Side-chain replacements in a nanobody directed at an adhesin

The target is an adhesin with this sequence: MKTGDAESGWVHVQNRHFSGKANASQFSISEAEAKAILSSPDVSKIPINNTRSSYNKVTGQTYTLYERVITLDKNIGVDKFNGKPTNTITILTDKHGNLVTATPGRIK

The starting nanobody, numbered sequentially rather than by an antibody scheme, is: QLQLVESGGGLVQAGGSMRLSCAASRNFGLYTMGWHRQAPGKQRELVAKIELGDTDYADSVKGRFTISRDNTKNTVYLQMNSLKVEDTAVYYCAAKSSISGETYWGQGTQVTVSS

Backbone model:
Amino acid sequence: MKTGDAESGWVHVQNRHFSGKANASQFSISEAEAKAILSSPDVSKIPINNTRSSYNKVTGQTYTLYERVITLDKNIGVDKFNGKPTNTITILTDKHGNLVTATPGRIK
Amino acid sequence: QLQLVESGGGLVQAGGSMRLSCAASRNFGLYTMGWHRQAPGKQRELVAKIELGDTDYADSVKGRFTISRDNTKNTVYLQMNSLKVEDTAVYYCAAKSSISGETYWGQGTQVTVSS
């Protein structure tokens, strides 16, 4: 699990959700558009939908992830669970608001 | 909260080109950006919009106008080619929030196309 650094979170999104592989939901918008969304200060205005506990193997500490869900007017990716287009992005941040990861669709 | 400042307008001869810029006060990744125009005595009309790389144009400007965005500069552009006298209007930048649905407008920039 990546630690709370905005650049580390973006690299995780890039490697997993722009890979072209069906093992993760894939963005269908450009990396530049996705990065603009995920770095927007307006993300913090979205109510927290859920919290999740995670473990950092490097530090040996448990930490909290804050989940937000954005629904847009256009499809932005493909949901790996049903293989269909989705207009929804789920964003996880740490307590400081740093991006940890984001995925098209919902996290189950 | 989001502030928009248009620039690049002015006088141009028919058949000419002009590029409008709209500088946003911050990241607009959660906004649909667009250009509207209002000619004297007419209602404001959508000219072009861009959302997540998808563009849409009014029929009257297709093939002549191109909207683009540079997320690193928080700027949206309208490239206007093959300008006609009928393109004379005040051009407004607009940003519609994907979160609230609220629309923010710039102050407008005058484009005058002379024959």

Every structure and outcome described here reflects a computational prediction of the interface, and none comes from a laboratory measurement.

The first variant, G53R, replaces a glycine in the binder's CDR2 that only grazes target Glu33. It ranks lower than the starting design, which remains the current lead. The complex cannot be modelled reliably, so there is no evidence that the arginine pairs with the nearby glutamate.

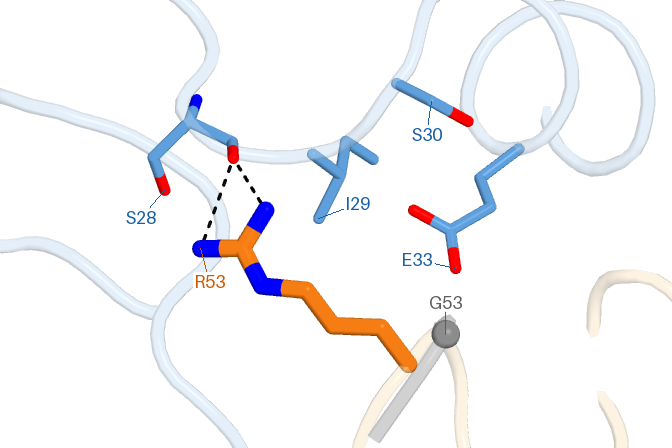
Close-up of G53R, with the old residue in gray, the new side chain in orange and target Ser28, Ile29, Ser30 and Glu33 in blue. In every panel, a dashed line is a polar contact in that particular model; the description keeps to bonds found in a majority of the models.

G53K puts lysine in place of the same glycine beside target Glu33. Predicted affinity decreases, again without a dependable binding geometry. Since both long, positive residues fare poorly, the loop may need the small size or backbone freedom of glycine.

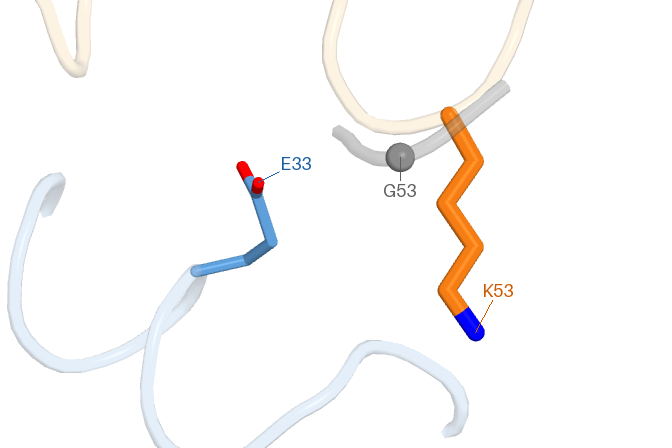
The G53K replacement with target Glu33.

In CDR1, R26N removes an arginine that forms a salt bridge with target Asp42 but also lies near the positive charge of target Lys45. The ranking is essentially unchanged, and Arg26 is retained. Asn26 rests against target Pro41 instead, and the loss of an attraction plausibly offsets the relief of a repulsion.

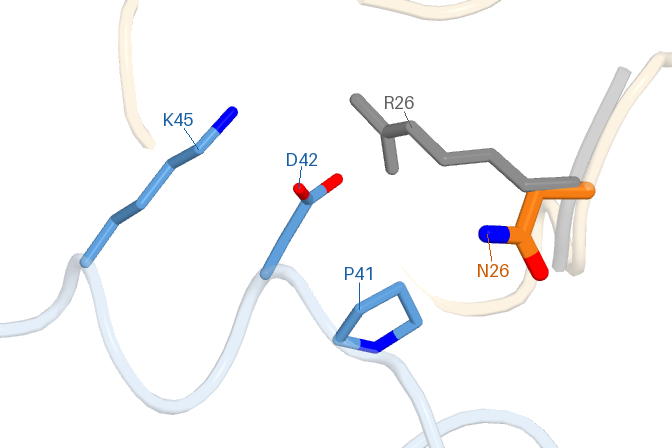
R26N alongside target Pro41, Asp42 and Lys45.

G29E adds an acidic side chain where binder Gly29, in CDR1, lightly brushes Ala36 and Ile37 of a target helix. This variant is expected to be a much weaker binder. No trustworthy complex emerges, although one possibility is that the loop passes too close to the helix to accommodate glutamate.

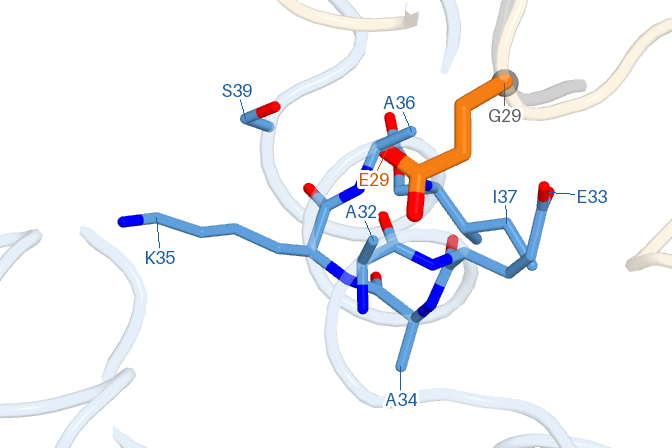
G29E superimposed on the earlier design's pose, with target residues including Glu33, Ala36 and Ile37.

E51R reverses the charge of a CDR2 glutamate that lies against target Lys74 and near the similarly charged target Asp73. The variant ranks lower. Its placement on the target is uncertain, but arginine may simply exchange repulsion from the aspartate for repulsion from the lysine.

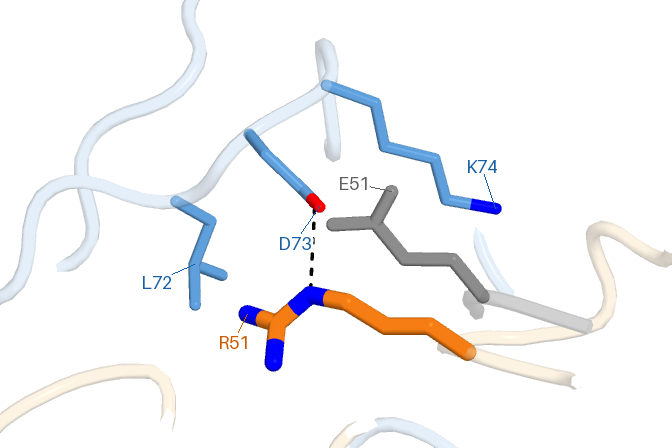
E51R with target Leu72, Asp73 and Lys74.

L52V shortens a CDR2 leucine that contacts target Ile29 and Ile37. Predicted affinity increases, and the variant becomes the current lead. Val52 keeps those contacts and also meets target Ile76, which suggests that the compact, branched side chain settles more easily into this hydrophobic patch.

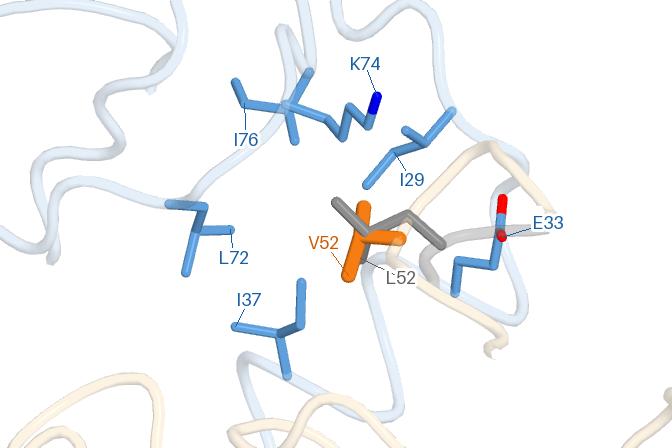
L52V among target Ile29, Glu33, Ile37, Leu72, Lys74 and Ile76.

In the current lead, CDR1 residue Asn27 hydrogen-bonds to the backbone of target Ala36 and touches target Ser40 and Pro41. Replacing it with tyrosine, N27Y, gives a variant that ranks far lower. The new contacts cannot be assigned with confidence. A bulky ring is probably unable to reproduce the short amide's hydrogen bond so close to the helix.

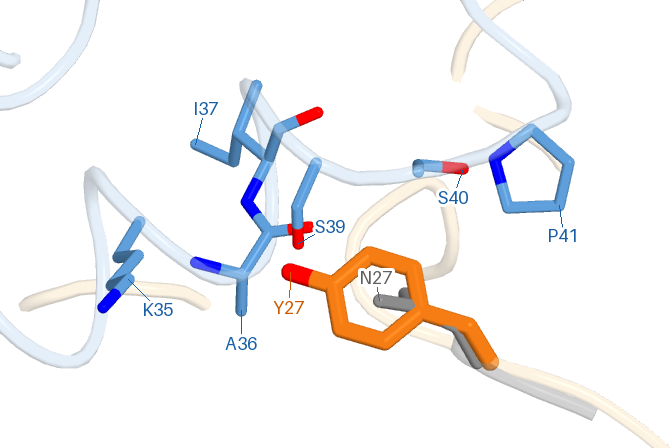
N27Y overlaid on the earlier design's pose, with target residues including Ala36, Ser39, Ser40 and Pro41.

T32H introduces histidine at a CDR1 threonine that has only marginal contact with target Asp73. Predicted affinity decreases sharply, and no well-defined complex is obtained. The threonine's slight contact does not explain so large an effect, though the residue might help to shape the binder's loops.

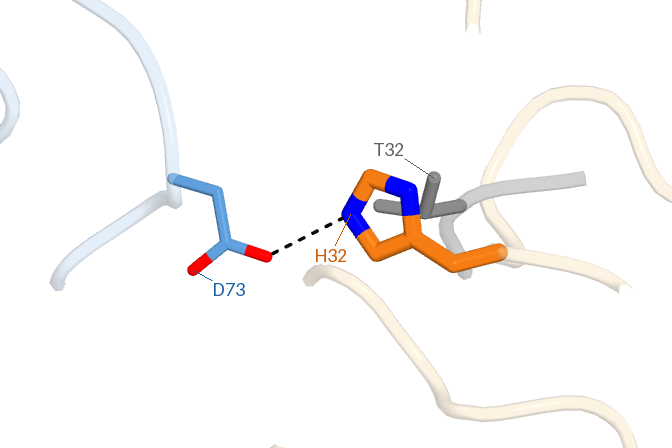
The T32H replacement with target Asp73.

E51D keeps the negative charge of binder Glu51, next to target Asp73 and Lys74, on a shorter side chain. The result is expected to be a weaker binder. Asp51 still touches the lysine and still sits near the target's aspartate, so the likely repulsion persists. These unchanged contacts do not show why it does worse than glutamate.

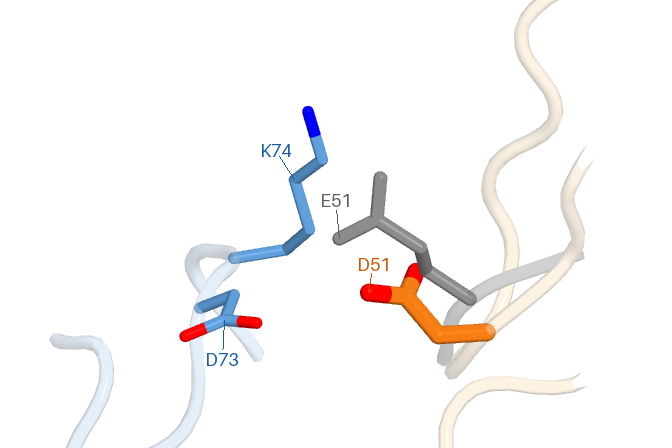
E51D beside target Asp73 and Lys74.

D54E lengthens a CDR2 aspartate that lies against target Lys74 and forms a salt bridge with it. This variant ranks lower, although Glu54 preserves both the packing and the salt bridge. The contacts offer no explanation, but a more flexible side chain could be costlier to hold in place for the same interaction.

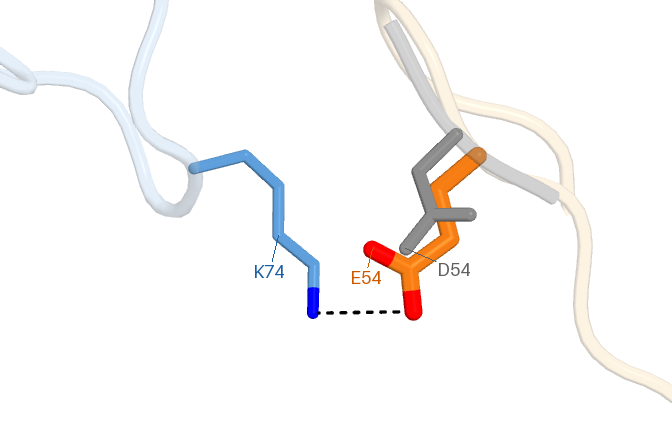
The D54E replacement with target Lys74.

In CDR3, I99Y exchanges an isoleucine resting on target Asp42 and Ile46 for tyrosine. A large decrease in predicted affinity follows, and the nanobody has no reliably modelled position on the target. The site may suit a branched aliphatic group better than a longer ring with a polar tip.

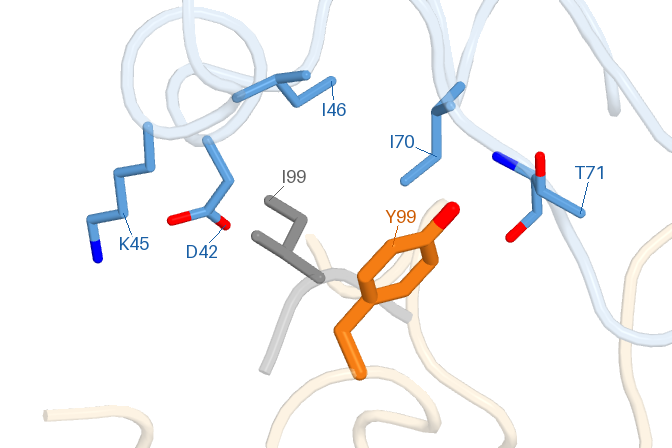
I99Y placed on the earlier design's pose, with target Asp42, Lys45, Ile46, Ile70 and Thr71.

E51F puts an uncharged aromatic ring in place of binder Glu51, which touches target Lys74 and lies close to target Asp73. The variant is expected to be a much stronger binder and becomes the current lead, carrying both E51F and L52V. Phe51 lies against target Leu72 and Lys74. Elsewhere, binder Tyr31 gains a hydrogen bond to target Asp42, while binder Val52 trades its contact with target Ile37 for one with Glu33 and forms a backbone hydrogen bond to target Lys74. Taken with the arginine and aspartate variants, this suggests that position 51 benefits from shedding charge altogether and covering the leucine and the hydrocarbon stem of the lysine.

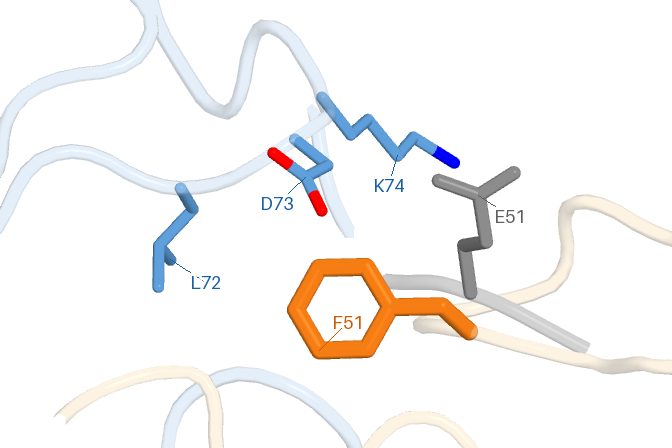
E51F with target Leu72, Asp73 and Lys74.

S98Q extends a CDR3 serine that scarcely reaches target Ile70 and Leu72. The variant ranks higher, and S98Q joins E51F and L52V in the current lead. Gln98 lies along target Leu72 and Asp73 and hydrogen-bonds to both the backbone and the side chain of that aspartate. Its neutral amide appears to span a gap that serine cannot.

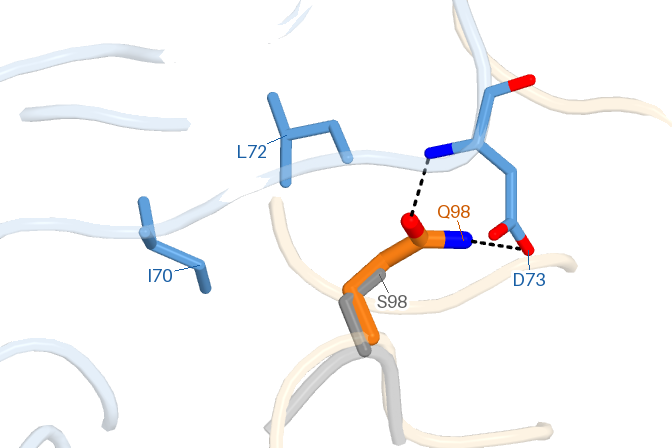
S98Q alongside target Ile70, Leu72 and Asp73.

Q98I swaps that glutamine, with its contact to target Leu72 and hydrogen bonds to target Asp73, for a nonpolar residue. Predicted affinity decreases. Ile98 contacts target Ile70 and Leu72, but its side chain cannot form hydrogen bonds, and the hydrophobic contact apparently does not make up for their loss.

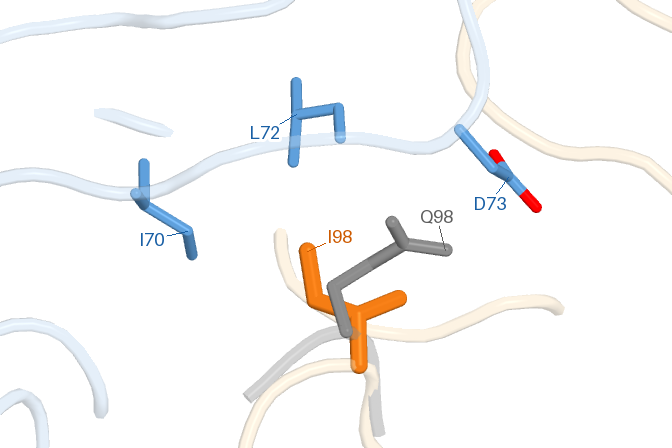
Q98I with target Ile70, Leu72 and Asp73.

G29R places arginine at the CDR1 glycine that skims target Ala36 and Ile37. It ranks far lower than the current lead. Arg29 presses against both helix residues, binder Phe51 gains contact with target Asp73, and binder Arg69 forms a salt bridge with target Glu33. However, the hydrogen bonds from binder Asn27 to target Ser39 and from binder Tyr31 to target Asp42 disappear, as does the contact of binder Asn71 with target Ala36. Because glutamate is also very unfavorable here, the likely cause is added bulk disturbing the loop's fit, whatever the sign of the charge.

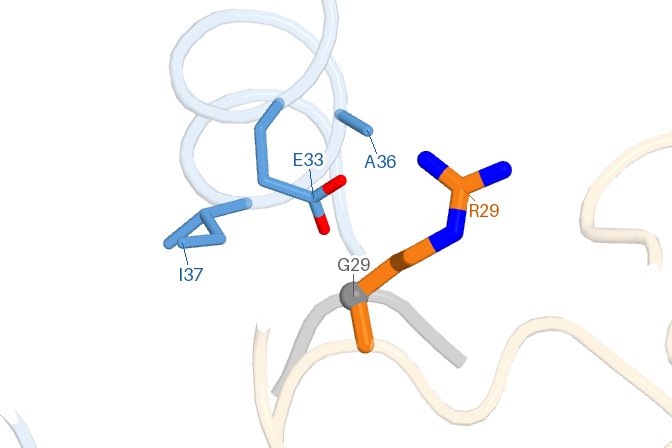
G29R beside target Glu33, Ala36 and Ile37.

V52F enlarges the CDR2 valine that now touches target Ile29, Glu33 and Lys74 and makes a backbone hydrogen bond to that lysine. This variant is expected to be a weaker binder. Phe52 additionally reaches target Ile37, Leu72 and Ile76, but the backbone hydrogen bond is absent. Valine has also outranked leucine, so a small side chain may allow a closer fit of the loop that matters more than wider contact.

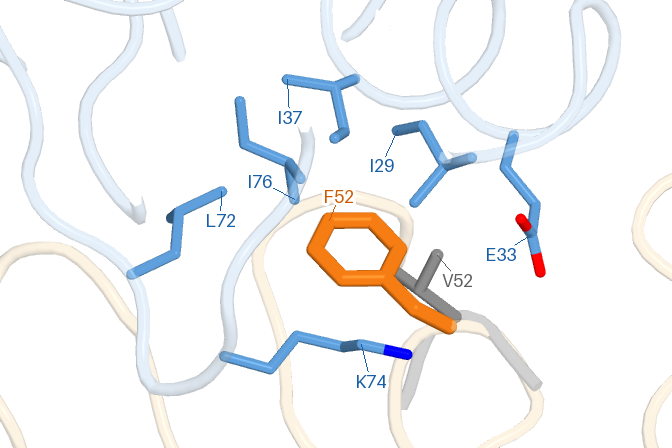
V52F among target Ile29, Glu33, Ile37, Leu72, Lys74 and Ile76.

Q98H substitutes a polar ring for the amide of binder Gln98, which contacts target Leu72 and hydrogen-bonds to target Asp73. The variant ranks lower, so glutamine stays. His98 touches the same target residues without forming the hydrogen bonds, presumably because its rigid ring cannot present a donor in the required orientation.

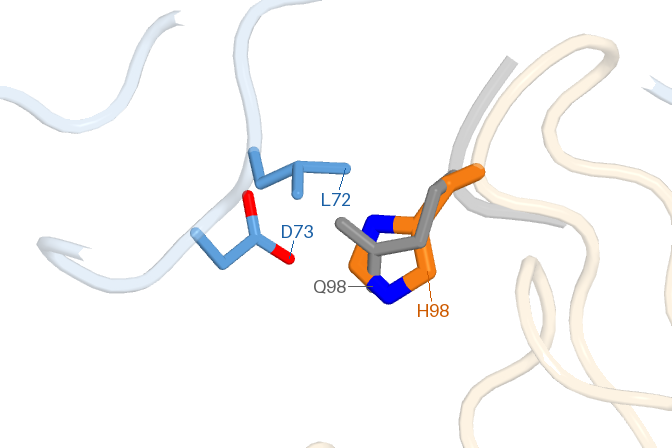
Q98H beside target Leu72 and Asp73.

The best design overall carries E51F, L52V and S98Q. It ranks far higher than the starting nanobody, and its interface is predicted with confidence. Its sequence is: QLQLVESGGGLVQAGGSMRLSCAASRNFGLYTMGWHRQAPGKQRELVAKIFVGDTDYADSVKGRFTISRDNTKNTVYLQMNSLKVEDTAVYYCAAKSQISGETYWGQGTQVTVSS

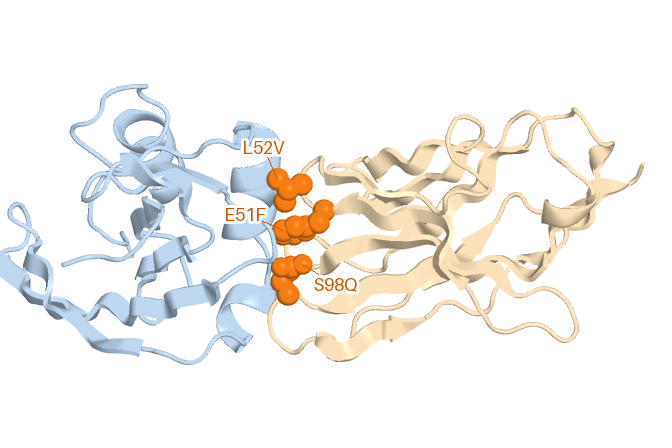
The whole final complex, with the target in pale blue, the binder in pale orange and the side chains that differ from the start as orange spheres.

Against this adhesin, the predictions favor a binder that engages the target loop from Leu72 to Lys74 through both nonpolar contact and well-placed polar groups. On the binder, that means an uncharged aromatic ring at position 51, a compact valine at 52, a short aspartate at 54 to pair with target Lys74, and a glutamine at 98 to hydrogen-bond with target Asp73. Along the target's helical stretch, the favored binder keeps Asn27 for hydrogen bonds to Ala36 and Ser39, glycine at 29, and an aliphatic Ile99 against target Asp42, Lys45 and Ile46. Binder Leu30, which contacts target Ile37 and Val43, and binder Tyr31 and Asn71 also support the modelled interface, although no variant tests them. Position 26 accepts arginine or asparagine about equally.

The predictions disfavor charge at binder position 51, long charged side chains at 29, long positive ones at 53, a longer acid at 54, and the aromatic replacements tried at 27, 32, 52 and 99. They also weigh against giving up hydrogen bonds in return for additional surface contact.